Researcher: The target is thioredoxin domain-containing protein 17: MASCEEVSVSGYAEFTSAVRRLQGREIFALFSGSKDAGGESWCPDCVAAEPVVRSALNTLPEGAVFIYCQVGDRAYWKNKDNEFRKQLQLTAVPTLLKYGSPQKLVEEECLKPELVSMLFSED

The starting nanobody, numbered sequentially like the target, is: EVQLVESGGGVVQPGGSLRLSCVASRIVFSLIFFAWYRQTPGNQRDWLATITGRSRQFYADSVKGRFTVSRDNAKNTVYLQMNSLRPEDTALYYCRDNGFSYWGQGTLVTVSS

In silico complex, binder last:
Amino acid sequence: MASCEEVSVSGYAEFTSAVRRLQGREIFALFSGSKDAGGESWCPDCVAAEPVVRSALNTLPEGAVFIYCQVGDRAYWKNKDNEFRKQLQLTAVPTLLKYGSPQKLVEEECLKPELVSMLFSED
Amino acid sequence: EVQLVESGGGVVQPGGSLRLSCVASRIVFSLIFFAWYRQTPGNQRDWLATITGRSRQFYADSVKGRFTVSRDNAKNTVYLQMNSLRPEDTALYYCRDNGFSYWGQGTLVTVSS
């Protein structure tokens, strides 16, 4: 019965709207290359990271919100001027972070369950 | 601008030990996680270890039990103690800050007879 609140968004505008709506909550976000019509992300590390991150969601603090954010297709992501790179200073997908904190896990770090759980439990 | 400088690499025989250092500047060191990576030619960097601001330590299976990550906040320095070195540990070793994603230039470790 107990489950974390999850919000799925696609693109930077939806992400910022979700964060604004959730102001005051602890927000954790996974940024992932967008899934195509077949349901699979163009980003292999993102495909591998998603189940690892989802299996750790039960370690989130009480009342936290998990945002799953599809950043866009590969062409959008490769554009170095995209909003995620400029505004959130993301350098890679996947990226897992606590919104408002400088700490990020990137790429293969998102595949390590112990690191994901560490980020969610906050030292 | 954050600056990370690794040192302590060198040539060592199998079974030997080395201690790598990573000195960070222009950062609130005590709040930042740091990680060690290594890279062999033609391959992506491999994650080895992470140390949190409260000095919790996490390791890749390939180095667990042989490598120890530590930090000295007074010296803004992260260390990697490498014991029981093997030829496959030969690589360029990097430290990375997990806050701003800066990398050092790396320090070379060669393990050979």

Modeller: All structures and outcomes here are computed predictions, not laboratory measurements.

Researcher: What does G99A do? The binder's Gly99, in CDR3, makes a backbone hydrogen bond to target Lys104.

Modeller: It is expected to enhance affinity and becomes the running best. Alanine keeps that bond and rests against target Pro102, so its methyl group probably adds useful nonpolar contact.

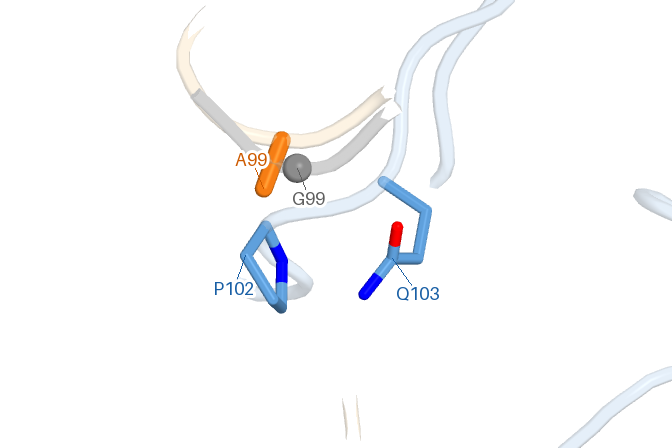
G99A near target Pro102 and Gln103, with the old side chain gray, the new one orange and target residues blue. The close-ups each come from a single predicted structure, whose polar contacts are dashed; the description keeps to bonds found in a majority of the models.

Researcher: And N98Q? Next door, Asn98 hydrogen-bonds to the target's Lys104 backbone and to Glu109.

Modeller: This variant is a poorer predicted binder. Glutamine keeps those bonds, but the binder's Trp47 loses target Glu108, and its Thr50 loses target Leu115. The longer side chain may shift the nanobody's seating.

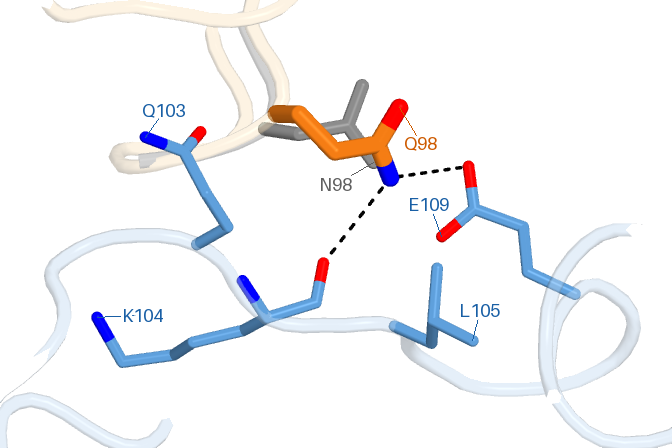
N98Q near target Lys104 and Glu109.

Researcher: What about N98D with I32L? Besides Asn98, that changes Ile32 in CDR1, which only grazes target Gln103.

Modeller: The pair is expected to reduce affinity sharply, and no reliable pose emerges. Aspartate lacks the amide hydrogen-bond donor and could repel target Glu109, though leucine may also contribute.

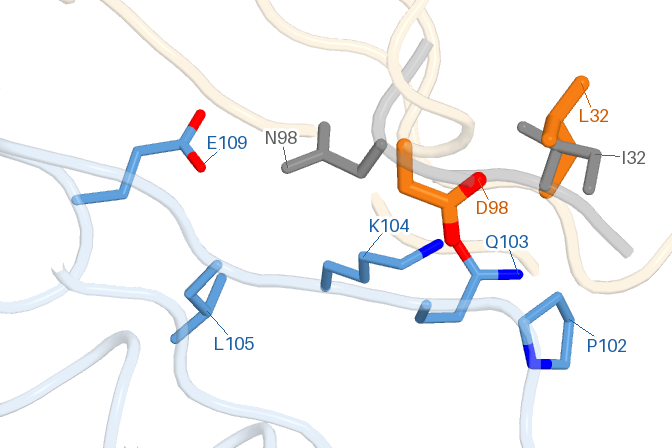
N98D and I32L, overlaid on the earlier pose, near target Gln103, Lys104 and Glu109.

Researcher: In CDR2, Arg56 forms a salt bridge with target Glu122. How does R56G fare?

Modeller: It is a much poorer predicted binder. Glycine makes no lasting target contact, suggesting that this acidic loop favors a long, positive partner.

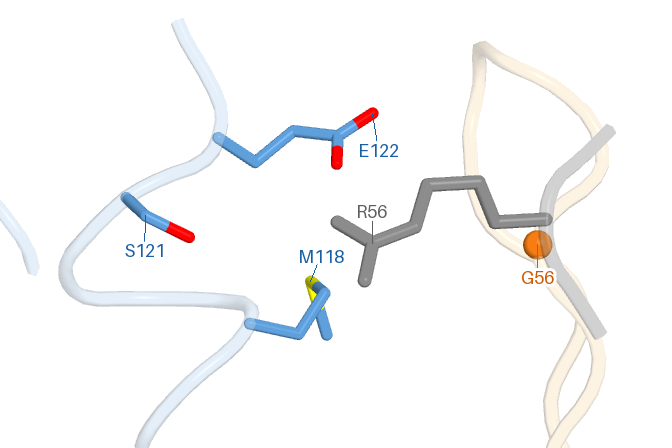
R56G near target Met118, Ser121 and Glu122.

Researcher: Suppose R56S, F58L and N98K come together. Arg56 and Asn98 have those polar contacts, while Phe58 in CDR2 lies against the target's helical Glu114, Leu115 and Met118.

Modeller: They are expected to reduce affinity greatly. The pose is uncertain, and losing the arginine, the aromatic ring or the amide could each be responsible.

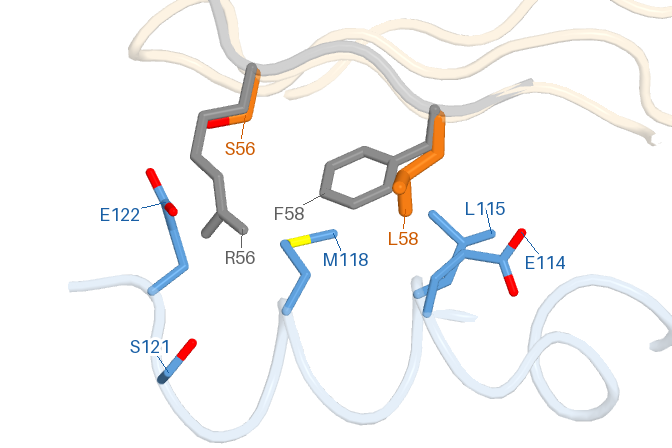
F58L and R56S, overlaid on the earlier pose, near target Leu115, Met118 and Glu122.

Researcher: What of F33I? Phe33 in CDR1 touches target Gln103, Met118 and Glu122, and its backbone hydrogen-bonds to Gln103.

Modeller: The result is a far poorer predicted binder. Isoleucine still touches Gln103 and Met118, but the hydrogen bond and Glu122 contact disappear, as does the backbone-to-backbone bond between binder Asn98 and target Lys104. The smaller side chain may leave this site underfilled.

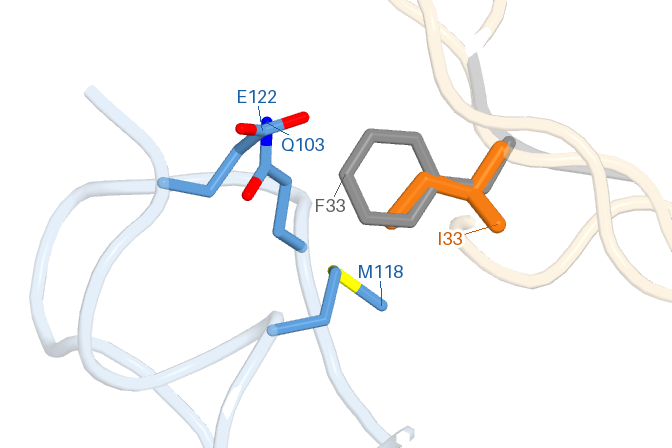
F33I near target Gln103, Met118 and Glu122.

Researcher: How about L31I, I32R and S101V? Leu31 bonds through its backbone to target Gln103, Ile32 skims that residue, and Ser101 in CDR3 skims target Thr91.

Modeller: This variant is expected to reduce affinity markedly. Valine settles against Thr91, but both new CDR1 residues only brush Gln103. The lost backbone bond may matter, though no replacement is isolated.

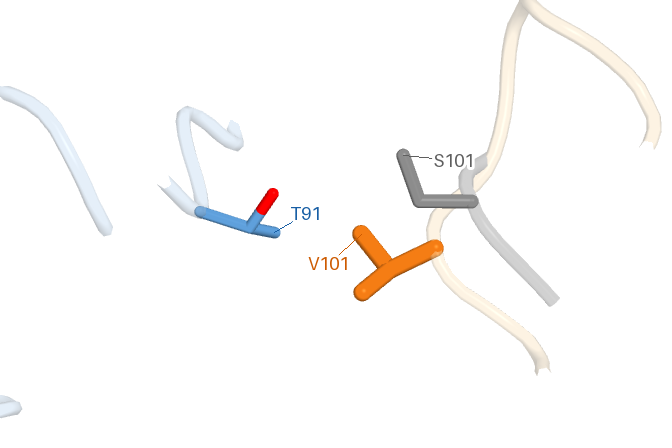
S101V near target Thr91.

Researcher: Arg96 in CDR3 forms a salt bridge with target Glu109. What happens with R96H?

Modeller: It gives a poorer predicted binder. Histidine scarcely reaches target Val106 and Glu109, and is probably too short and too rarely charged to replace arginine.

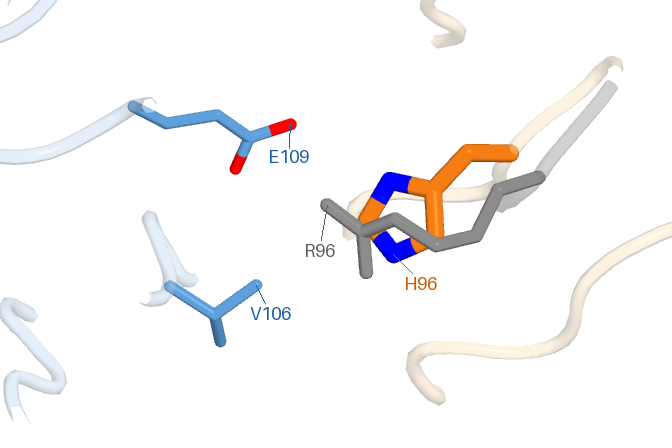
R96H near target Val106 and Glu109.

Researcher: And T52D, where Thr52 in CDR2 rests on target Met118?

Modeller: That is expected to reduce affinity substantially, with no dependable pose. A negative charge plausibly sits badly between the nonpolar methionine and the target's acidic Glu122.

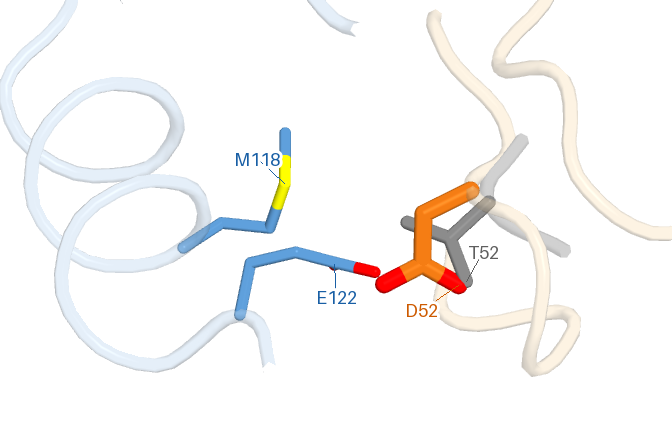
T52D near target Met118 and Glu122.

Researcher: What about T52L at that same Met118 contact, with Y59P? Tyr59, also in CDR2, lightly touches target Glu114.

Modeller: The variant is a much poorer predicted binder, and its placement is unclear. Leucine may be too bulky, or proline may distort the binder's backbone.

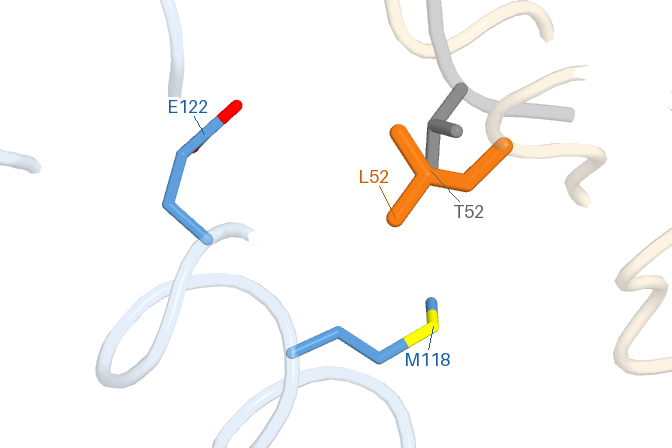
T52L near target Met118 and Glu122.

Researcher: Take I32T with S101D, changing the residues that graze target Gln103 and Thr91, respectively.

Modeller: Together they are expected to reduce affinity considerably. Threonine has no steady contact, while aspartate touches and hydrogen-bonds to Thr91. Binder Arg96 gains target Val106, but binder Asn98 loses its backbone-to-backbone bond with target Lys104. The gains apparently fail to compensate.

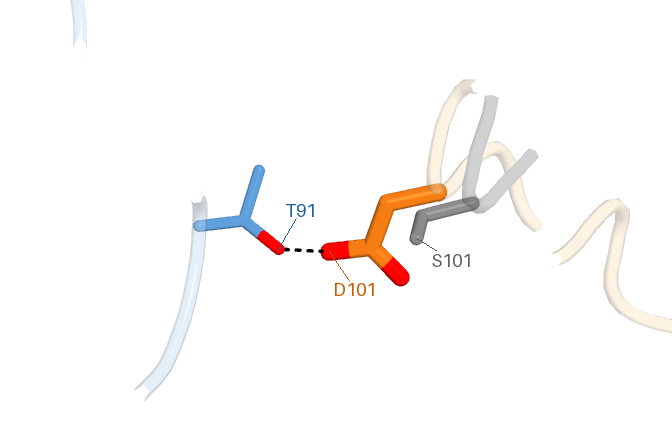
S101D near target Thr91.

Researcher: What if F33I comes with T52S and G53P? Phe33 contacts target Gln103, Met118 and Glu122, Thr52 rests on Met118, and Gly53 in CDR2 has no consistent partner.

Modeller: This is a better predicted binder and the new running best. Isoleucine touches Gln103 and Met118, serine keeps Met118 and hydrogen-bonds to Glu122, and proline lies against Gln103 and Glu122. The binder's Arg54 also engages Glu122 and its Ile32 reaches target Pro102, although its Leu31 loses the Gln103 bond.

Since F33I alone fares badly, the CDR2 replacements probably cover surface that the ring vacates. Their separate contributions are unknown.

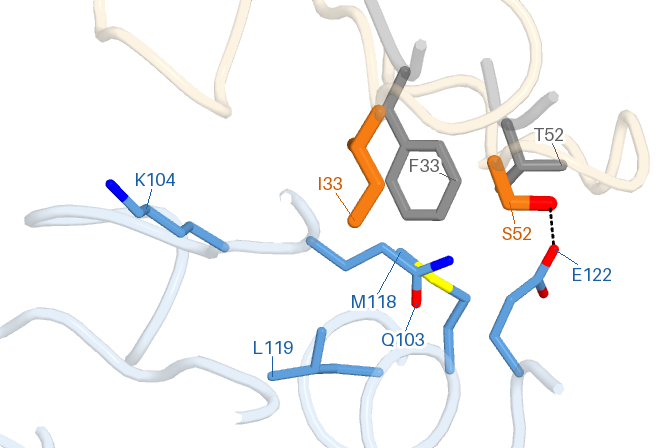
F33I and T52S near target Gln103, Met118 and Glu122.

Researcher: From there, what do A35R, R56Y and N98E do? Ala35 in CDR1 brushes target Glu109. Arg56 now engages target Met118, Ser121 and Glu122, and Asn98 bonds to target Lys104 and Glu109.

Modeller: They are expected to reduce affinity greatly, leaving no trustworthy pose. Tyrosine cannot form the salt bridge, glutamate may repel Glu109, and the new arginine may be crowded. Any could contribute.

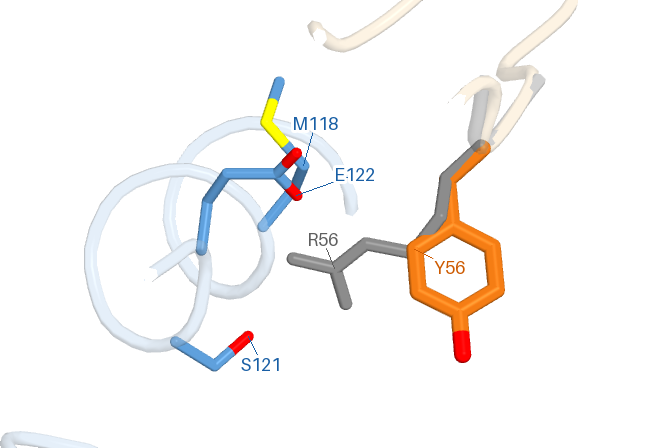
R56Y, overlaid on the earlier pose, near target Met118, Ser121 and Glu122.

Researcher: And I33N with A99Y? Ile33 sits against target Gln103 and Met118, while Ala99 touches target Pro102 and bonds to Lys104.

Modeller: That makes a far poorer predicted binder. Tyrosine keeps alanine's contacts and also leans on Lys104, but asparagine only skims Gln103, Lys104 and Met118. Binder Pro53 also loses target Glu122. Weaker nonpolar packing at position 33 is a plausible cause, though tyrosine's bulk could contribute.

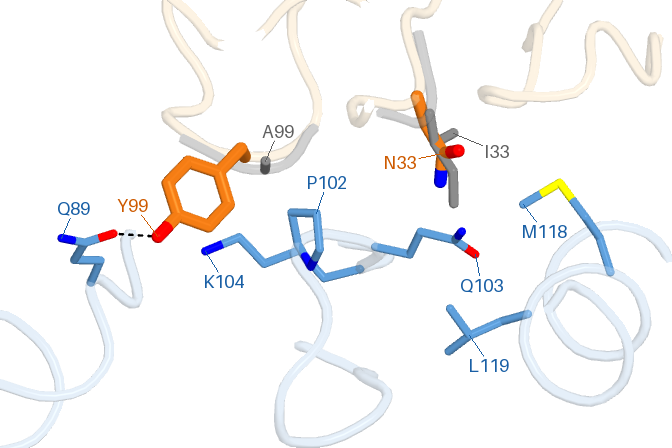
A99Y and I33N near target Pro102, Gln103, Lys104 and Met118.

Researcher: How do Y59V and S101I fare? Tyr59 grazes target Glu114, and Ser101 now touches and hydrogen-bonds to target Thr91.

Modeller: They are expected to enhance affinity, and this variant becomes the running best. Valine has no stable contact, whereas isoleucine spans target Thr91, Lys104 and Val106. Binder Arg96 switches its salt bridge from target Glu107 to Glu109. Broader nonpolar packing by isoleucine is the likely benefit, but an indirect effect of valine remains possible.

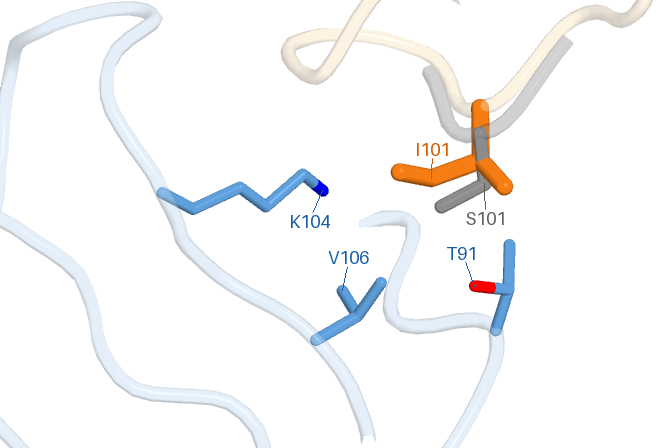
S101I near target Thr91, Lys104 and Val106.

Researcher: What about F58G, replacing the ring that covers target Glu114, Leu115 and Met118?

Modeller: It is a poorer predicted binder. Glycine hardly touches Glu114 and Leu115. The binder's Trp47 and Thr50 gain contact with target Glu109, but its Tyr37 loses a bond there and its Ile101 loses target Val106. Without the ring, the nanobody seems to settle differently.

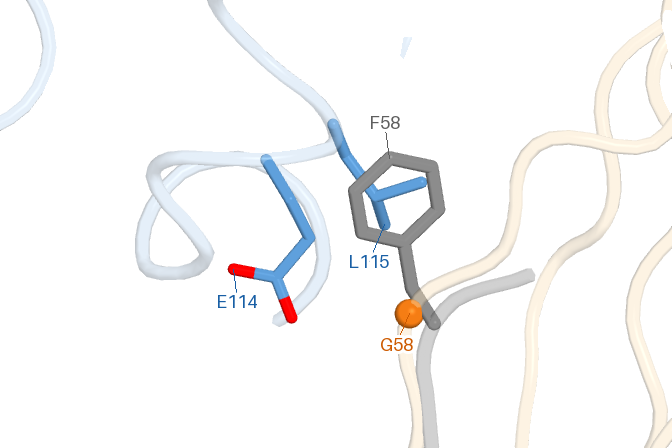
F58G near target Glu114 and Leu115, with the old binder overlaid on the new pose.

Researcher: And N98R with A99G? Both old residues bond to target Lys104, with Asn98 also bonding to Glu109 and Ala99 touching Pro102.

Modeller: The combination is expected to reduce affinity steeply. Arginine merely rests on Lys104, while glycine bonds to target Thr91 instead, and the binder's Arg96 loses its salt bridge. Together they appear to unseat CDR3.

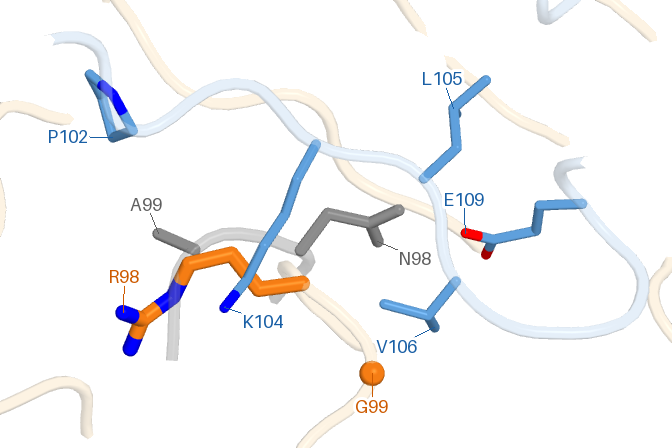
N98R and A99G near target Pro102, Lys104 and Glu109.

Researcher: Which design is best overall?

Modeller: The one carrying F33I, T52S, G53P, Y59V, G99A and S101I. It is a much better predicted binder than the start, with a confidently modelled interface.

Its sequence is: EVQLVESGGGVVQPGGSLRLSCVASRIVFSLIIFAWYRQTPGNQRDWLATISPRSRQFVADSVKGRFTVSRDNAKNTVYLQMNSLRPEDTALYYCRDNAFIYWGQGTLVTVSS

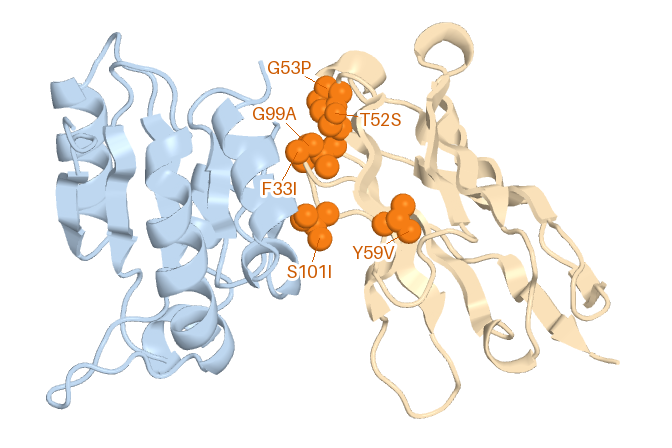
The final complex, with the target pale blue, the binder pale orange and side chains that differ from the start as orange spheres.

Researcher: What does this target want from a binder?

Modeller: The predictions favor nonpolar cover for the target's helix around Leu115 and Met118, supplied by the binder's Trp47, Thr50, Ile33 and aromatic Phe58. They favor positive partners for its acids: binder Arg56 for Glu122, and binder Arg96 for Glu109, which also takes hydrogen bonds from binder Tyr37 and Asn98.

In CDR3, they favor asparagine at 98 and alanine at 99 along the target's Pro102 to Lys104 stretch, and probably a large nonpolar residue at 101 over target Val106. In CDR2, they favor a small, neutral residue at 52, with Ser52 and Pro53 together meeting target Glu122.

They disfavor removing either arginine, stripping the ring from 58, putting an acid at 52 and shrinking Phe33 without the accompanying CDR2 replacements. Every variant that replaces Asn98 is also a poorer predicted binder, though only glutamine is tried alone.